# Changing a minibinder against a Palleronia Hpt domain

The target was an Hpt domain-containing protein from Palleronia, and the sequence used may represent just one domain of it. Hpt domains typically relay phosphoryl groups in bacterial signalling.

Target sequence: MTGESDLLNLETVALLQREFAPAVLAELVDLFAVEAAPILAQIDSGHDPSAADFHSLRGAALALGLTGVAAAAQSCEERIAAGRPAQMGRLRGLIDRSVAALCDRIGADQTRKSASVSSSVMSR

Starting binder, 88 residues: EEERRFFAIVIRIVLKVFEAFAEGGGDEKDYFEFLREVFKILALSSEDFSEEDIEHFFEFALDLFDFLRRLLRRRKRRRRRRRERRRR

Computed backbone of the complex, before any changes:
């Protein structure tokens, strides 16, 4: 069973939660999912995404602390660049679990912050 | 401890540079070069981090800036689509 530390860089996530309002961080996670969707659709259609697609996915994953996705995307990028088939069998599961794990942490953070005295201010 | 605090400083730098980019509308390459110059200065002045450590921080900064740039584009597309629907 893959642990949460295999999916997420918890130090990166904690720092992002400190610097971004939860709503903004949620938008970043949603953007990641939107950018991953066409890559996953190509895989489902039996087509390999380009090395550039995997490179972009890796960069977005690293920025959000999605360590497992970043490692898998890097492996796929390297294989495509070497003219070998990308080994994409676990990528959908990693993306789904990693996004879910990050969303759970953002939701828990919103609950904690909403329990504070000052909750009327909208995120800027 | 030292690394965590420095990571927070890096994120703050990226956010301020990105705000200037989003408001100023200039070429993103100029802002990438500005970030590069900032990190060169950090590498020269850092007593706690090697040059290799500073390069890792810079790579993270570029990845985060690029991701924020794509978020801005997505927000612009959504605003444009809403305006087009209203004209119908």
């Amino acid at each position: 069973m893959t642990g949460e530390s295999d999916l997420l860089n918890l130090e990166t996530v904690a720092l992002l939660q400190r610097e971004f309002a939860p709503a903004v961080l949620a938008e970043l996670v949603d953007l990641f999912a939107v950018e991953a969707a066409p890559i996953l659709a190509q895989i489902d259609s039996g087509h390999d995404p380009s090395a550039a697609d995997f490179h972009s996915l890796r960069g977005a994953a690293l920025a959000l602390g999605l360590t497992g996705v970043a490692a898998a995307a890097q492996s796929c990028e390297e294989r495509i660049a070497a003219g070998r088939p990308a080994q994409m069998g676990r990528l959908r599961g990693l993306i789904d679990r990693s996004v879910a794990a990050l969303c759970d942490r953002i939701g828990a953070d919103q609950t904690r912050k909403s329990a504070s005295v000052s909750s009327s201010v909208m995120s800027r | 401890e030292e690394e965590r605090r420095f990571f927070a400083i890096v994120i703050r730098i990226v956010l301020k540079v990105f705000e200037a980019f989003a408001e100023g509308g200039g070429d993103e390459k100029d802002y990438f070069e500005f970030l590069r110059e900032v990190f060169k200065i950090l590498a020269l002045s850092s007593e706690d981090f090697s040059e290799e450590d500073i390069e890792h921080f810079f790579e993270f900064a570029l990845d985060l800036f690029d991701f924020l740039r794509r978020l801005l584009r997505r927000r612009k597309r959504r605003r444009r689509r809403r305006r087009e629907r209203r004209r119908r």

The site was largely helical. Target residues L15, L16, F20, L28, L31, A60 and A63 formed a hydrophobic surface, accompanied by the acidic E11, E19, E27, D30 and E35. The binder faced it with helices 1 and 3. All structures and binding effects described here were computed, not measured.

## Round 1: R70F

R70F, in helix 3, was predicted to be severely damaging. The arginine had lain against target E35 and formed a salt bridge with it. Phenylalanine cannot pair with a carboxylate that way, which probably mattered, although the variant could not be placed reliably on the target.

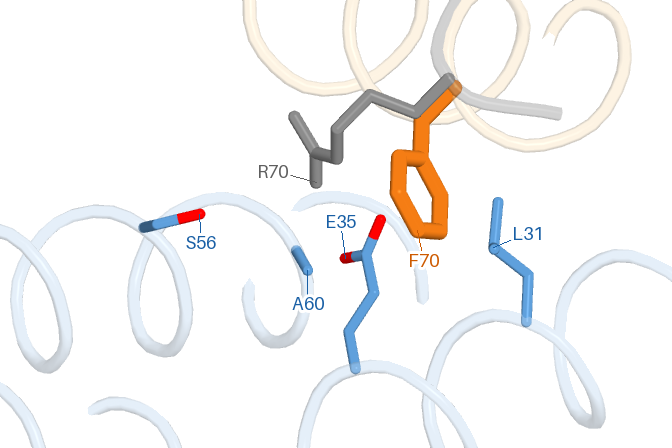
R70F near target L31, E35, S56 and A60, overlaid on the earlier pose, with the old side chain gray, the new one orange and target residues blue. Only one of the repeated predictions is pictured each time, with dashes for its possible hydrogen bonds; only those that persist from model to model count as bonds in the text.

## Round 2: A8G

Predicted affinity was lower with A8G, in helix 1. Alanine and glycine both only grazed target L15, so the contacts did not explain the loss. Glycine's flexibility may have weakened the helix.

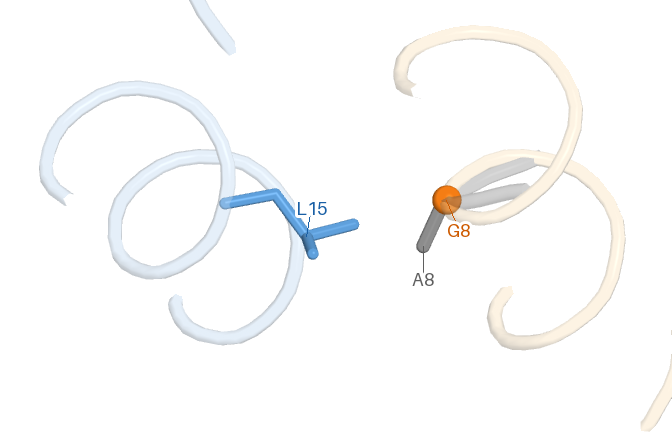
A8G beside target L15, with the old binder laid onto the new pose.

## Round 3: A8Y, I11W and L64W

Together, A8Y and I11W in helix 1 and L64W in helix 3 were predicted to bind far worse. Binder I11 had rested on target L15 and E19, while A8 had brushed L15 and L64 had brushed F20 and A63. No dependable arrangement emerged. The large rings may have crowded the interface, but none could be blamed individually.

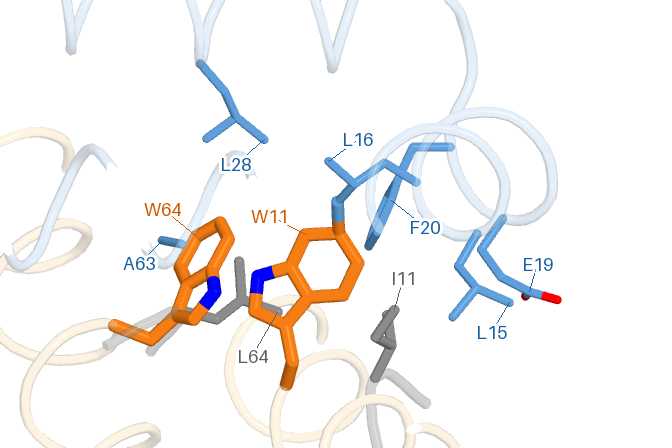
I11W and L64W with target L15, L16, E19, F20, L28 and A63.

## Round 4: R4M, F67Y and L71Y

Combining R4M in helix 1 with F67Y and L71Y in helix 3 lowered predicted affinity. Binder F67 had nestled among target L28, L31, F32, A60 and L64. Tyrosine kept part of that packing and hydrogen-bonded to the backbone at L28 and F32. Binder Y71 traded the leucine's contact with target L31 for V24 and hydrogen-bonded to E27, while M4 met target N9 instead of skimming L15.

Elsewhere, binder I11 exchanged target E19 for T12, F7 lost L15, and D63 lost G59. The new hydrogen bonds apparently did not pay for the rearrangement.

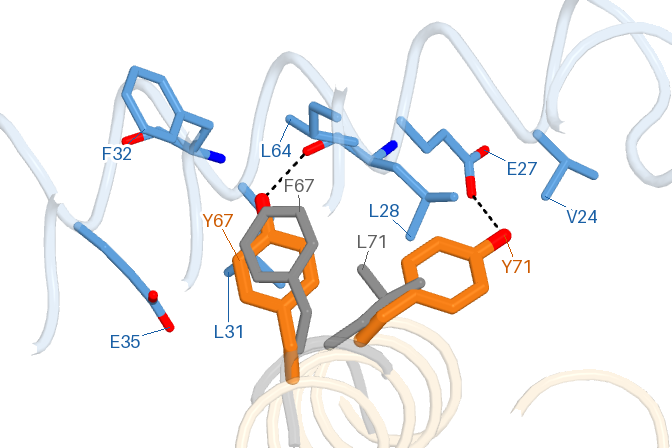
F67Y and L71Y among target V24, E27, L28, L31, F32, E35 and L64.

## Round 5: R74K

The R74K variant, changed in helix 3, was predicted to bind worse. Arginine had formed a salt bridge with target D30, which lysine hardly reached. The charge was unchanged, so arginine's greater reach and broader head probably made the difference.

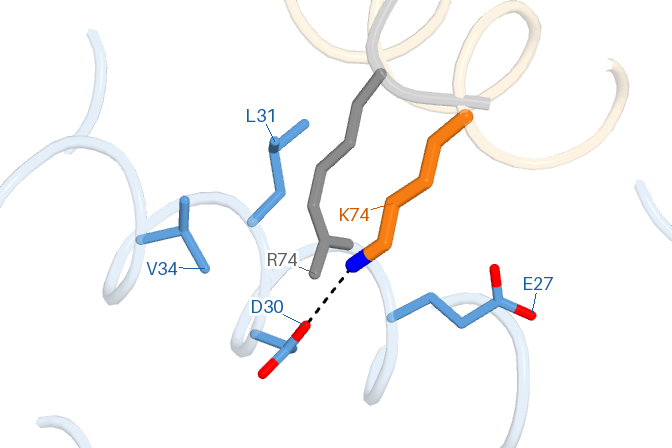
R74K with target E27, D30, L31 and V34.

## Round 6: R75G

With R75G, predicted affinity fell steeply. This helix 3 arginine had paired with target E27, and the variant had no trustworthy placement. Glycine removed the charge and also favors helices poorly, so either effect could have contributed.

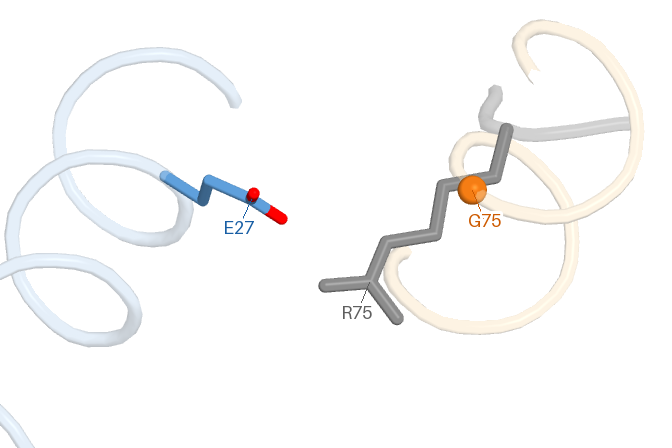
R75G opposite target E27.

## Round 7: F60I

F60I, earlier in helix 3, was predicted to be highly damaging. The phenylalanine had lain against target A63, and with isoleucine the binding mode was uncertain. A shorter, branched side chain may have been unable to cover the same surface as a flat ring.

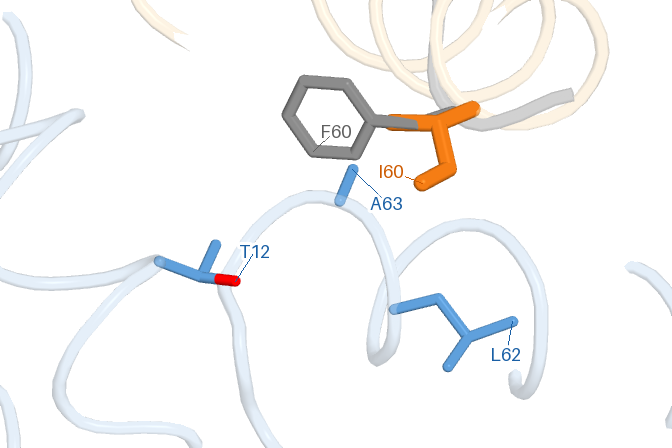
F60I overlaid on the earlier pose, near target T12, L62 and A63.

## Round 8: L68I

The L68I variant was predicted to bind much worse. From helix 3, leucine had contacted target F20 and L28, whereas the isoleucine variant gave no reliable complex. The two residues are similarly hydrophobic, which suggested that moving the branch nearer the backbone spoiled the fit or strained the helix.

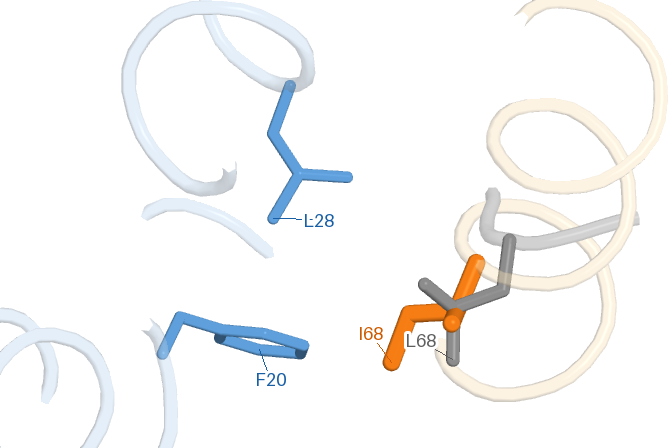
L68I beside target F20 and L28.

## Round 9: L71N

Predicted affinity was far lower for L71N. This helix 3 leucine had covered target L28 and L31 and touched E27. The variant's position was unresolved, but a short polar amide would be a poor partner for those leucines.

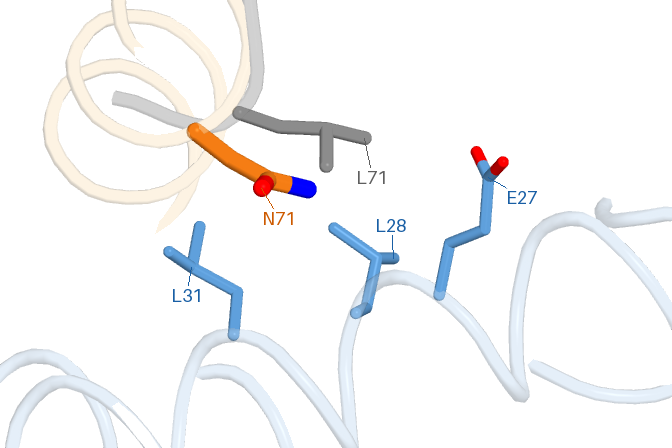
L71N overlaid on the earlier pose, with target E27, L28 and L31.

## Round 10: F67Y

On its own, F67Y was predicted to be strongly damaging. No credible pose replaced the one in which phenylalanine sat among target L28, L31, F32, A60 and L64. The hydroxyl may have been hard to accommodate in this hydrophobic pocket. The milder loss in round 4 suggested that its cost depended on the accompanying changes.

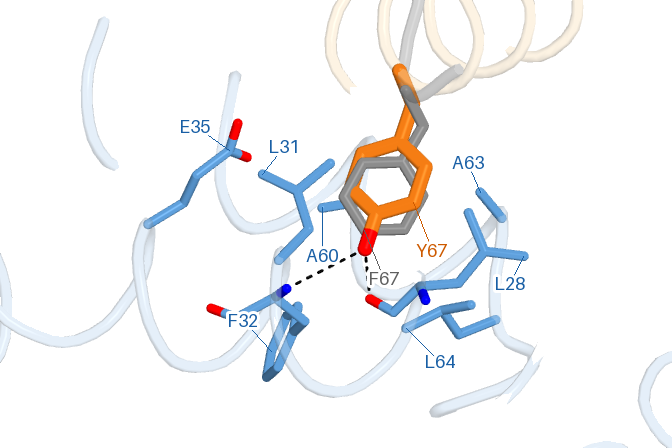
F67Y among target L28, L31, F32, E35, A60, A63 and L64.

## Round 11: L15R

L15R, in binder helix 1, was predicted to be advantageous. Leucine had leaned on target E19 and F20. Arginine preserved that packing and added a salt bridge to E19 and a hydrogen bond to its backbone, while binder I11 and L64 both gained contact with target L16. A long aliphatic stem with a charged tip seemed well suited to a spot where an acid adjoined a ring. This variant became the parent sequence.

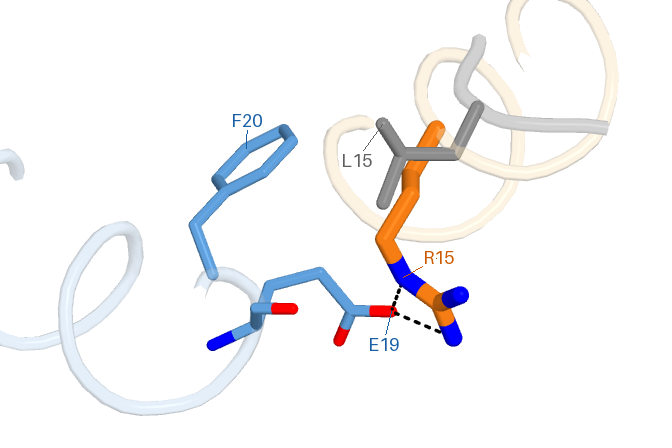
Binder L15R with target E19 and F20.

## Round 12: I11F, R15W and D63L

Against the new parent sequence, I11F and R15W in helix 1 plus D63L in helix 3 were predicted to bind far worse. Binder I11 had contacted target L15, L16 and E19, R15 had paired with E19, and D63 had sat against G59. The variant could not be positioned with confidence. Lost charge pairing and added bulk were plausible causes, but could not be separated.

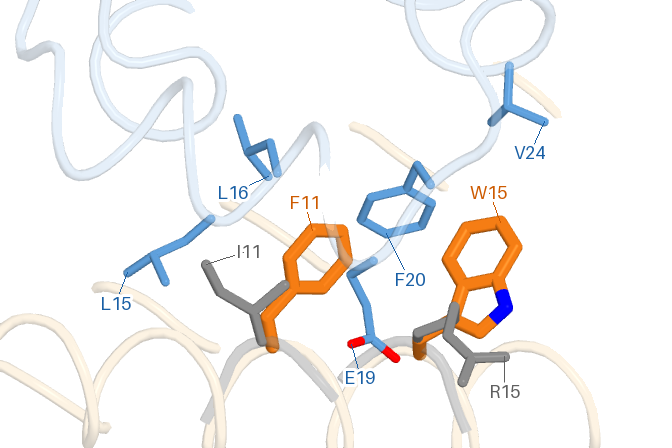
I11F and R15W overlaid on the earlier pose, near target L15, L16, E19, F20 and V24.

## Round 13: F7S, R12M and R74F

F7S and R12M in helix 1, with R74F in helix 3, were predicted to be tolerated, leaving affinity about level. Binder F7 had rested on target T12 and L15, and serine retained only a glancing contact with L15. Binder M12 still touched target E19, without the salt bridge. Binder F74 gave up the bridge to target D30 but spread across D30, L31 and V34, which may have offset the losses. The parent sequence was kept.

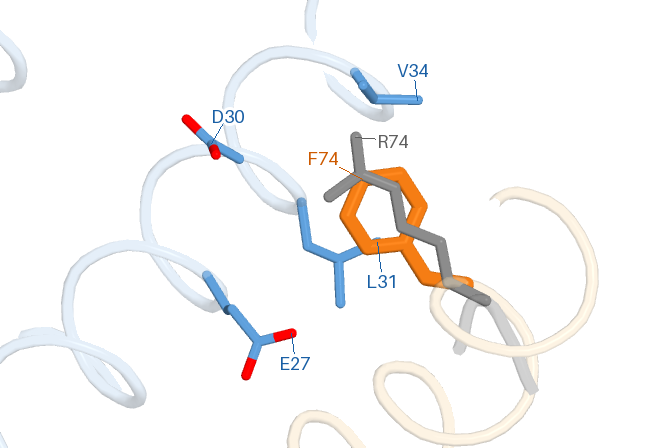
R74F with target E27, D30, L31 and V34.

## Round 14: F7K

Predicted affinity was higher with F7K. Where phenylalanine had simply lain against target T12 and L15, lysine hydrogen-bonded to T12 and kept the L15 contact. Binder R4 also settled against target L15. This helix 1 position appeared to suit a flexible chain with a polar end, and the change joined L15R in the parent sequence.

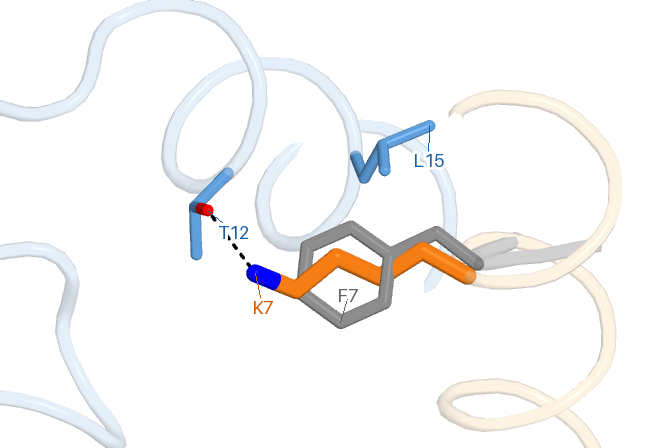
F7K beside target T12 and L15.

## Round 15: L64V

L64V, in binder helix 3, was predicted to be very damaging. Leucine had spanned target L16 and A63, but valine reached only A63, and binder R4 lost its contact with target L15. Valine was probably too short to bridge this hydrophobic gap.

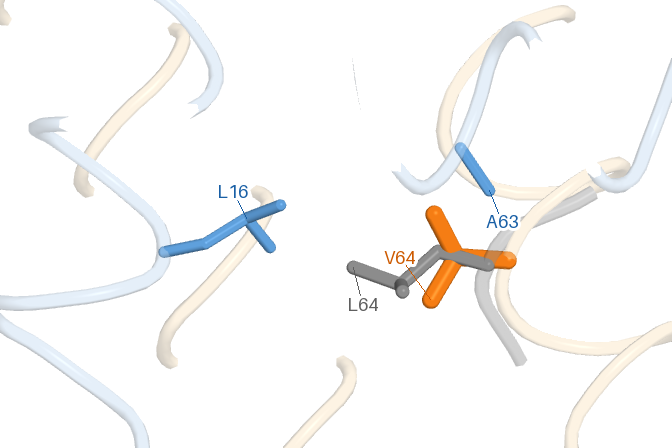
Binder L64V with target L16 and A63.

## Round 16: F18Y, F60Y and F67V

The variant with F18Y in helix 1 and F60Y and F67V in helix 3 was predicted to bind better. Binder position 18 made no consistent target contact before or after. Binder Y60 kept the phenylalanine's packing against target T12, L62 and A63 and added a hydrogen bond to the A63 backbone. Binder V67 touched only target A60, giving up L28, L31, F32 and L64.

The hydrogen bond may have helped, but no change was isolated, and valine could have been either a benefit or a cost. All three were carried forward.

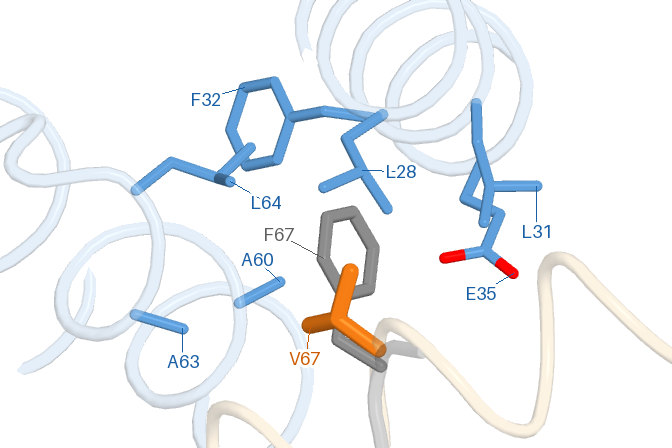
F67V near target L28, L31, F32, E35, A60, A63 and L64.

## The resulting design

The best design carried F7K, L15R, F18Y, F60Y and F67V. It was predicted to bind far better than the starting binder, with a confidently modelled interface.

Final sequence: EEERRFKAIVIRIVRKVYEAFAEGGGDEKDYFEFLREVFKILALSSEDFSEEDIEHFFEYALDLFDVLRRLLRRRKRRRRRRRERRRR

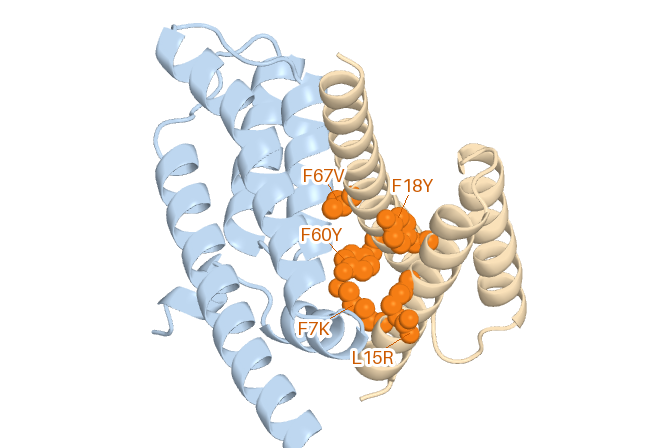
The final complex, with the target pale blue, the binder pale orange and side chains that differ from the start as orange spheres.

## What the target wants from a binder

The predictions favored hydrophobic packing bordered by long, positively charged side chains. In helix 1, they preferred lysine at 7 for target T12 and L15, and arginine at 15 for target E19 and F20. In helix 3, they favored arginines at 70, 74 and 75 for target E35, D30 and E27, although phenylalanine at 74 was tolerated in combination.

For packing, they favored binder leucines at 64, 68 and 71 against target L16, F20 and L28, and a ring at binder 60 against target A63. Binder 67 accommodated phenylalanine or, alongside other changes, valine.

The predictions argued against glycine at binder 8 or 75, isoleucine at 60 or 68, valine at 64, tyrosine at 67, phenylalanine at 70, asparagine at 71 and lysine at 74. Combinations that put large rings at binder 11 and nearby interface positions also fared badly.